# Mutating a nanobody against FliT

The target is the flagellar protein FliT from an unclassified Mariprofundus, possibly a single domain of it.

Target sequence: MKTSPDAVQDQISGCLKALDGLNRCIRGRNWAKLGERDRALNSAMNQLQISVEKLPNLDDNLISQLQSLNLQFRRTQRKLSSLIRAAESDIASLEKGMRKVAMIREALDG

Starting nanobody: DVQLQASGGGSVQAGGSLRLSCVASQNIGDLVAMGWYRQVPGSQRERVALILLGLISYAGSVEGRFTISRDNAKNSIYLQMNNLKPEDSAVYYCRAYSRGSYWGQGTQVTVSS

The two are predicted to dock like this:
């Protein structure tokens, strides 16, 4: 399988577009699309990883782009994890409150 | 120009464990990839475990038994090898990848039945 710096460059662009899409979903709290966008990003990153591993050499520009992409990817994944953890905490608090309301309602009826 | 020093190989009975270490001469945070490969005489080097772009991948034959990790403060990566089998016997090489591939000198792992 041939791999070229131009093909890797195109794959980096694809990863950046997927990152932007996921980041917009995170900012917009678009729960319906988060999973799809996360999977798309991870698939694009995996394909890039395979291609980069096969290149015999990387010039300084490509190295810089890959390192920048890696940092952006990790930052986005941390933001996603943070968002999910915050939502889980909110759900737990709501469930606790709902149990208290149910107990009060039962006491009033009895 | 990356210089790599691998260590931790040795002989062990089947079912045993070993931990390989690889120290890099430069900040490993600046590398595109680091990982472990192995080679038996007459065969090509095969990937055992690789960290590339924040992702870890393993050869299927070692998944669940081997764990790669990194310590940026010590410029090191490690390979924890558990439940070793005779077919894991090989020379293990660490690899760093930036402008090109840089290889450490191998460390022999021998697993006896």
């Amino acid at each position: 399988m041939k791999t070229s710096p131009d093909a890797v460059q195109d794959q980096i662009s694809g990863c950046l577009k997927a990152l932007d899409g996921l980041n917009r979903c995170i900012r917009g709290r678009n729960w319906a699309k988060l999973g799809e966008r996360d999977r798309a990003l991870n698939s694009a990153m995996n394909q890039l990883q395979i291609s980069v591993e096969k290149l015999p050499n990387l010039d300084d520009n490509l190295i810089s782009q890959l390192q920048s992409l890696n940092l952006q990817f990790r930052r986005t994944q941390r933001k996603l994890s943070s968002l999910i953890r915050a939502a889980e905490s909110d759900i737990a608090s709501l469930e606790k409150g709902m149990r208290k309301v149910a107990m009060i309602r039962e006491a009033l009826d009895g | 120009d990356v210089q790599l020093q691998a260590s931790g190989g040795g002989s062990v009975q089947a079912g045993g464990s070993l931990r390989l270490s690889c120290v890099a001469s430069q900040n490993i945070g600046d590398l595109v990839a680091m990982g472990w490969y192995r080679q038996v005489p007459g065969s090509q080097r095969e990937r055992v475990a690789l960290i590339l772009l924040g992702l870890i991948s393993y050869a299927g034959s070692v998944e669940g038994r081997f764990t790669i990790s990194r310590d940026n403060a010590k410029n090191s990566i490690y390979l924890q090898m558990n439940n070793l089998k005779p077919e894991d016997s090989a020379v293990y090489y660490c690899r760093a990848y930036s402008r090109g591939s840089y290889w450490g000198q191998g460390t022999q792992v021998t697993v006896s039945s």

The starting design has no reliably predicted placement on the target. Every structure and outcome here comes from prediction, and no binding has been measured. Numbering runs sequentially along each chain rather than by an antibody scheme. Mutations are in the binder, and each variant is built from and compared with the best design so far.

## 1. Positions 53 and 99

Changing L to N at position 53 (CDR2) and R to L at position 99 (CDR3) is disfavored by the calculation. CDR2 becomes more polar and CDR3 loses a charge, but neither design docks reliably, so contacts offer no explanation.

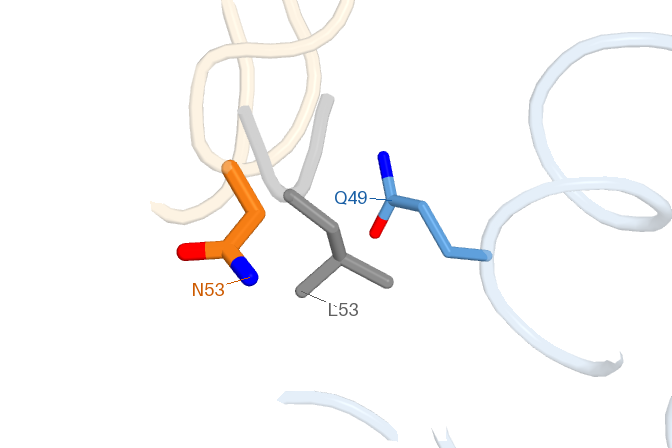
L to N at position 53 near target Q49, with the old binder overlaid on the new pose: old side chain gray, new orange, target blue. Throughout, dashed lines are the polar contacts of just the one model drawn; some don't hold up in repeat predictions, and the text doesn't count them.

## 2. Positions 55 and 99

L to I at position 55 (CDR2), with R to M at position 99, gives a predicted loss. Both new side chains are hydrophobic, and the placement stays uncertain.

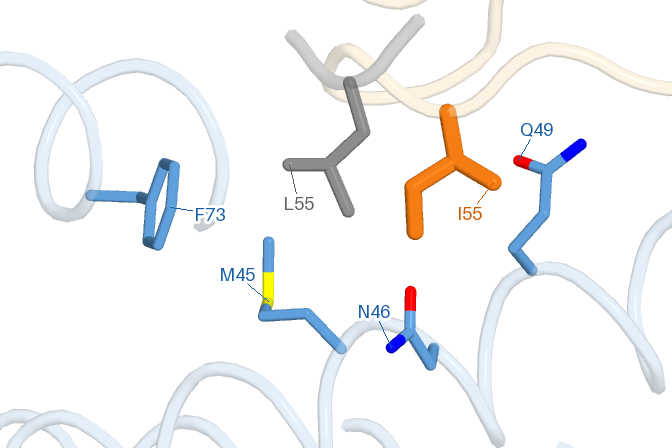
L to I at position 55, with target M45, N46, Q49 and F73.

## 3. Positions 32 and 97

V to I at position 32 (CDR1) and Y to E at position 97 (CDR3) are together expected to hurt. The pair enlarges one side chain and swaps a ring for an acid, without settling the binder.

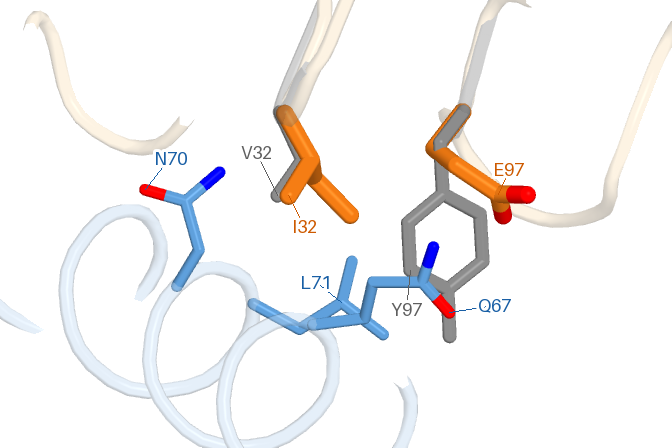
V to I at position 32 and Y to E at position 97 near target Q67, N70 and L71, with the old binder overlaid on the new pose.

## 4. Positions 52 and 53

The calculation disfavors L to Y at position 52 with L to V at position 53. CDR2 gains a ring beside a shortened side chain, but no dependable interface appears.

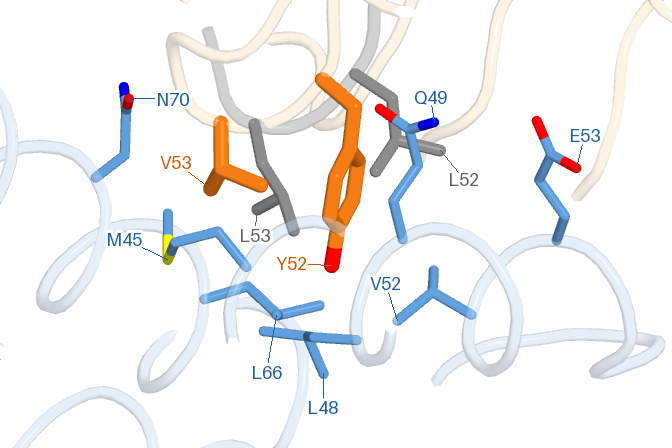
L to Y at position 52 and L to V at position 53, with target M45, Q49, V52 and L66.

## 5. Positions 53 and 97

L to W at position 53 and Y to F at position 97 bring a predicted loss. Adding bulk to CDR2 and removing a hydroxyl from CDR3 leaves the pose unresolved.

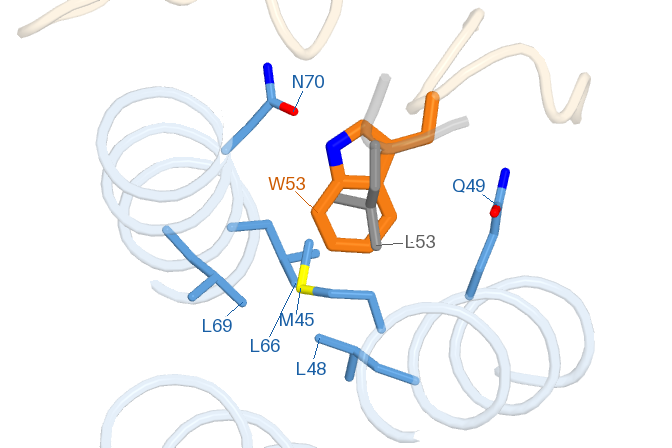
L to W at position 53, with target M45, L66, L69 and N70.

## 6. Positions 55 and 99

Pairing L to I at position 55 with R to Y at position 99 is expected to hurt. An aromatic in place of the charge yields no trustworthy contacts to interpret.

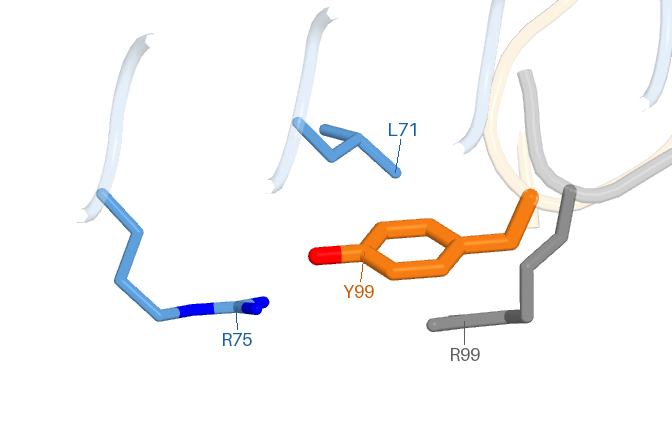
R to Y at position 99 near target L71 and R75, with the old binder overlaid on the new pose.

## 7. Positions 52 and 100

L to H at position 52 plus G to P at position 100 (CDR3) is disfavored by the calculation. Proline restricts the backbone, but with docking still uncertain the cause is unclear.

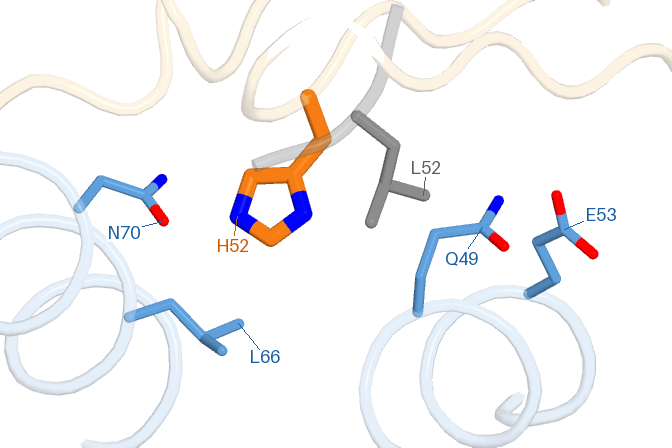
L to H at position 52, with target Q49, E53, L66 and N70.

## 8. Positions 31 and 97

For L to A at position 31 (CDR1) and Y to A at position 97, the result is a predicted loss. Both strip away hydrophobic surface, and the binder remains without a clear site.

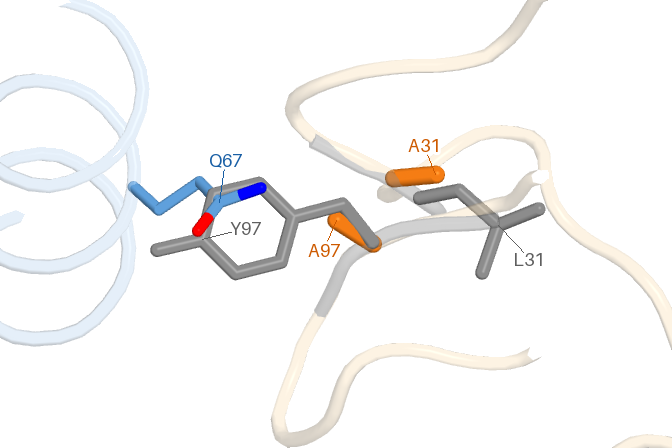
L to A at position 31 and Y to A at position 97 near target Q67, with the old binder overlaid on the new pose.

## 9. Positions 30 and 98

D to S at position 30 (CDR1) and S to R at position 98 (CDR3) are expected to hurt. The loops become more positive without finding a reliable pose, so the start remains the best design so far.

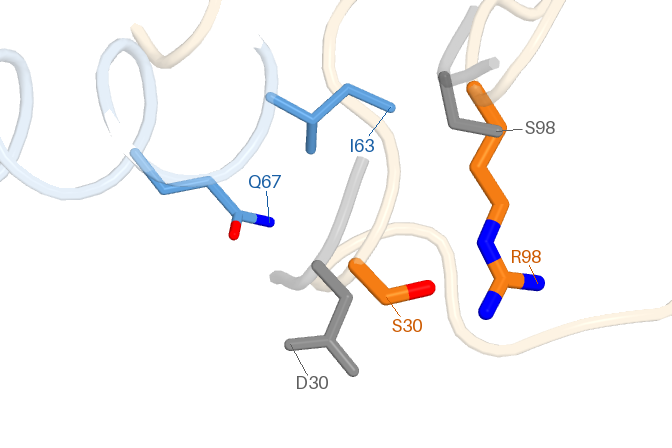
D to S at position 30 and S to R at position 98, with target I63 and Q67.

## 10. Positions 52 and 55

L to F at position 52 and L to W at position 55 produce a large predicted gain, and both are carried forward. The binder now has a well-defined pose. F52 lies against target M45, L48, Q49 and V52. W55 covers target M45, N46, Q49 and F73 and hydrogen-bonds to N42.

Broad rings plausibly cover this partly hydrophobic helical face better than leucines, and tryptophan also offers an NH donor. The two mutations share the credit.

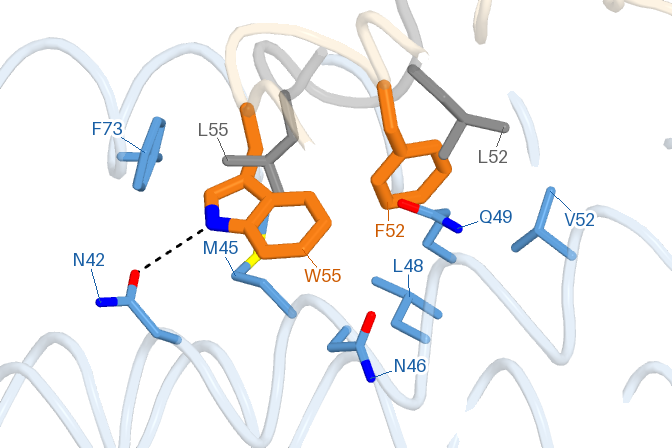
L to F at position 52 and L to W at position 55, with target N42, M45, L48, Q49, V52 and F73.

## 11. Positions 99 and 100

R to A at position 99 with G to L at position 100 is strongly disfavored by the calculation. R99 had formed a salt bridge with target D60, rested against I63 and shared a backbone hydrogen bond with L58. G100 had only grazed target P56 and N57. The variant loses its defined pose, perhaps because alanine cannot pair with the acid, or because leucine constrains the loop.

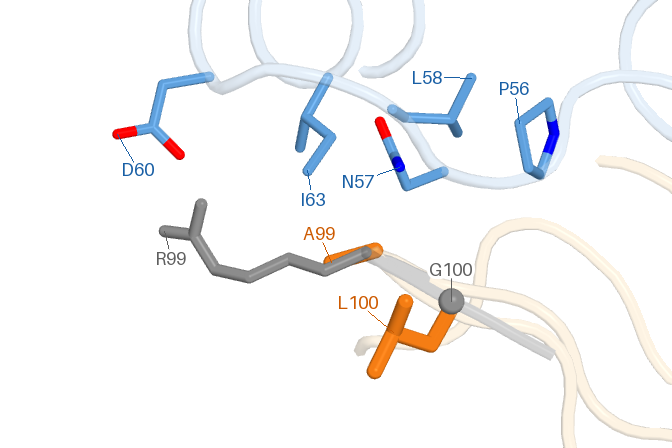
R to A at position 99 and G to L at position 100, with target P56, N57, L58, D60 and I63.

## 12. Positions 30 and 99

D to Q at position 30 and R to I at position 99 cause a large predicted loss. Docking again becomes uncertain. D30 had bonded to target Q67 through its backbone, which glutamine could in principle also do. That casts suspicion on the missing salt bridge to target D60, though neither mutation is isolated.

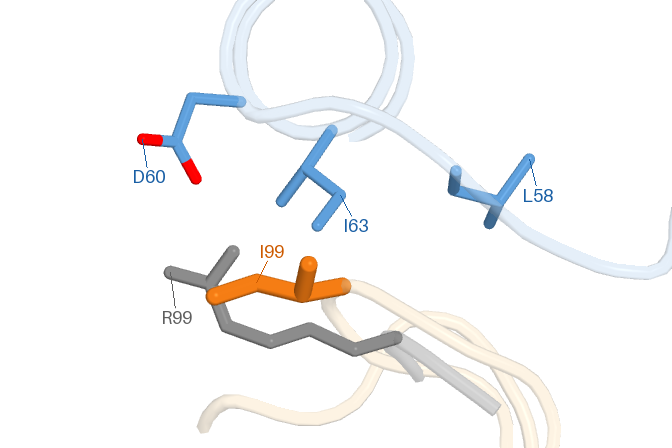
R to I at position 99, with target L58, D60 and I63.

## 13. Positions 32 and 54

V to I at position 32 and G to A at position 54 (CDR2) are expected to help greatly, and this variant becomes the best design so far. I32 meets target L58 and L66, as valine did. A54 keeps the backbone hydrogen bond to target N70 and adds contact with F73 and R74.

Nearby, binder L53 reaches target L69. Binder R70 no longer sits near the like-charged target R74, while binder S57 loses its hydrogen bond to target Q49. A snugger fit and less repulsion may explain the pair's effect.

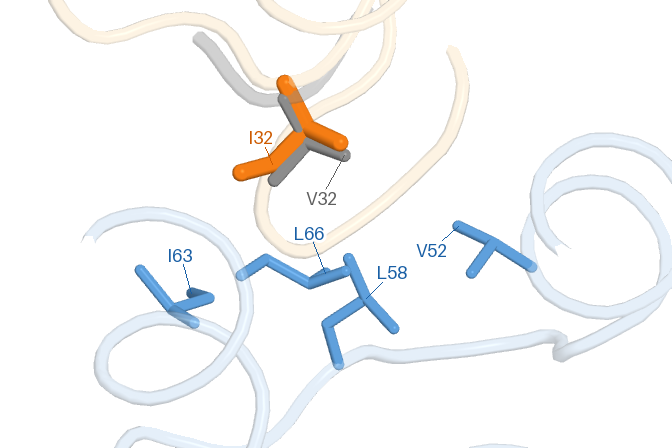
V to I at position 32, with target V52, L58, I63 and L66.

## 14. Positions 52 and 95

The calculation strongly disfavors F to I at position 52 combined with R to H at position 95 (CDR3). No reliable pose survives. The ring against target M45, L48, Q49 and V52 is gone, and the shorter, mostly neutral histidine is a poor substitute in R95's salt bridge to target E53. Either could be responsible.

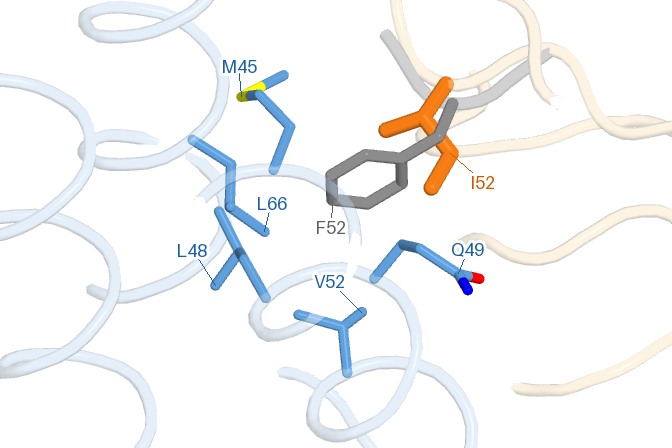
F to I at position 52 near target M45, L48, Q49 and V52, with the variant overlaid on the earlier pose.

## 15. Positions 52 and 97

F to L at position 52 and Y to M at position 97 give a predicted loss. L52 retains only target Q49 from the patch that phenylalanine covered. M97 contacts target V52, E53 and L58 but lacks tyrosine's hydrogen bonds to the backbone of target V52 and L55.

Neighbors shift too: binder I32 trades target L66 for I63, and binder W55 loses its hydrogen bond to target N42. Both rings seem to supply something their replacements cannot.

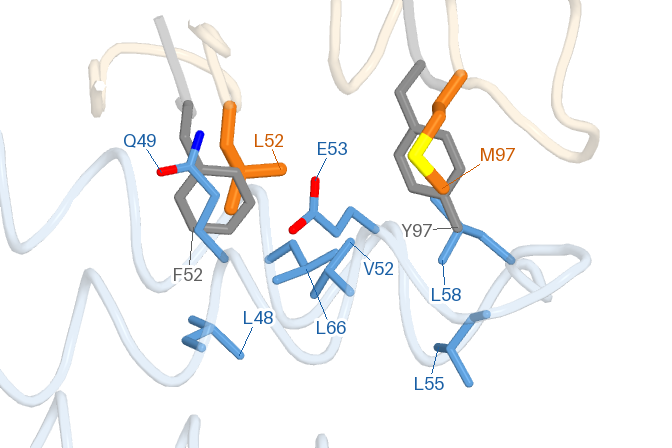
F to L at position 52 and Y to M at position 97, with target L48, Q49, V52, L55 and L58.

## 16. Positions 54 and 55

A to L at position 54 with W to T at position 55 is expected to hurt badly. L54 still meets target F73 and R74 but loses the backbone bond to N70. Of tryptophan's partners, the small T55 keeps only target F73. Binder L53 also leaves target L66 and L69, and binder R95 loses its salt bridge, suggesting a disturbance across the interface.

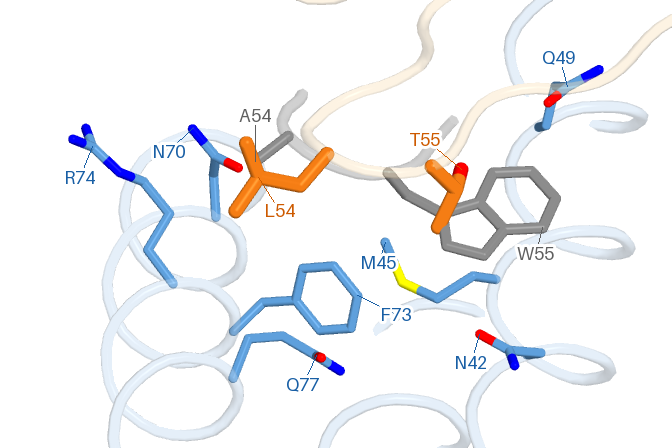
A to L at position 54 and W to T at position 55, with target N42, M45, N70, F73 and R74.

## 17. Positions 54 and 98

A to I at position 54 and S to A at position 98 lead to a large predicted loss. I54 keeps alanine's contacts, and A98 brushes target L58 as serine did. However, binder W55 shifts toward target L41, losing contact with N46 and Q49 and its hydrogen bond to N42. Extra bulk at position 54 may displace the neighboring ring.

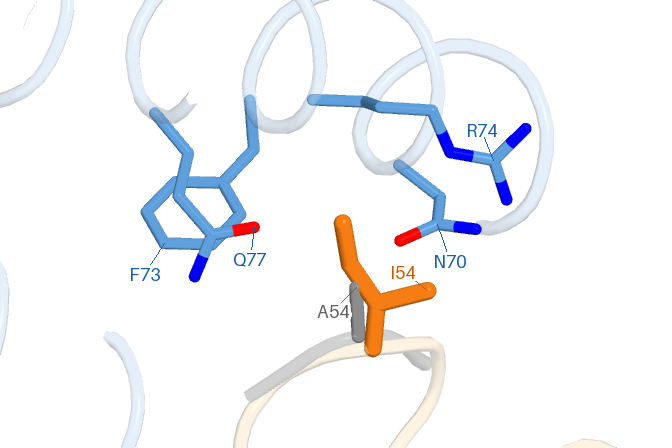
A to I at position 54, with target N70, F73, R74 and Q77.

## 18. Positions 30 and 52

D to G at position 30 plus F to E at position 52 is heavily disfavored by the calculation. The binder can no longer be placed reliably. D30 had only skimmed target Q67, so the likelier cause is replacing the ring with a charge beside hydrophobic target M45, L48 and V52.

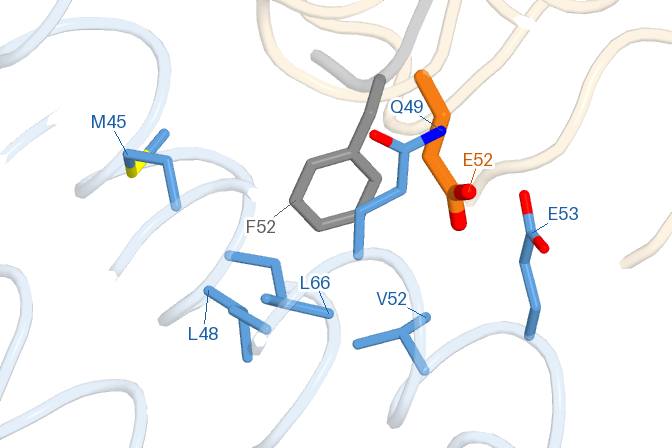
F to E at position 52, with target M45, L48, Q49, V52 and E53.

## 19. Positions 33 and 98

A to L at position 33 (CDR1) and S to R at position 98 are favored by the calculation, and both are kept. L33 lightly touches target Q49 and E53, where alanine had no steady contact. R98 brushes target I63 as well as L58.

Binder L50 now meets target E53, W55 lies against target N42, and S57 regains its bond to target Q49, although binder R95 loses its salt bridge. The benefit may come from these indirect adjustments. R98 also appeared in the disfavored variant 9, with a different partner and no settled pose.

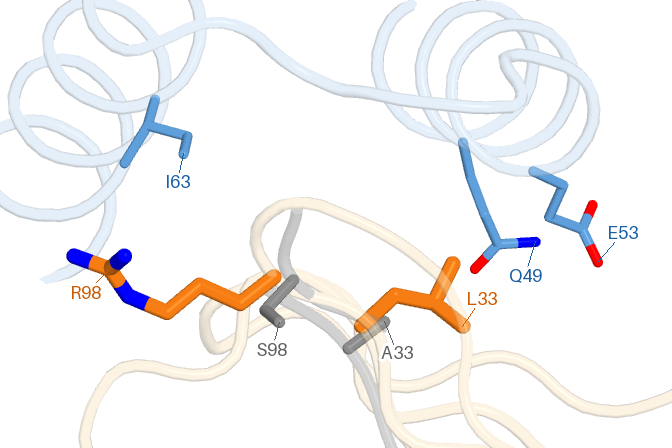
A to L at position 33 and S to R at position 98, with target Q49, E53 and I63.

## The final design and what the target wants

Variant 19 is the best overall, with a confidently modelled interface and a large predicted gain over the start. It carries I32, L33, F52, A54, W55 and R98.

Final sequence: DVQLQASGGGSVQAGGSLRLSCVASQNIGDLILMGWYRQVPGSQRERVALIFLAWISYAGSVEGRFTISRDNAKNSIYLQMNNLKPEDSAVYYCRAYRRGSYWGQGTQVTVSS

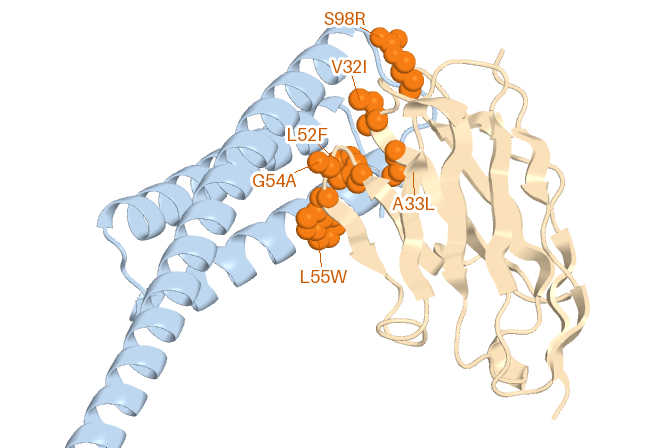
The whole final complex, with the target pale blue, the binder pale orange and side chains that differ from the start as orange spheres.

Because mutations came in pairs, preferences at single positions are inferences. The predictions favor an aromatic CDR2, with F52 over target M45, L48 and V52, and W55 spanning target N42 to F73. Between them, binder L53 meets target L66 and L69, and a small alanine at position 54 fits against target F73 and R74 while its backbone bonds to N70.

In the other loops, they favor a hydrophobic I32 against target L58 and L66, Y97 for packing and a bond to the target backbone, and a positive R99 opposite target D60. Binder R95 and framework Y37 supply hydrogen bonds at target E53.

The predictions argue against smaller or charged replacements for F52, shrinking W55, bulky residues at position 54, and giving up Y97 or R99. A ring alone is no guarantee: variants with tyrosine at position 52 or tryptophan at position 53 are disfavored, so both its kind and its placement probably matter.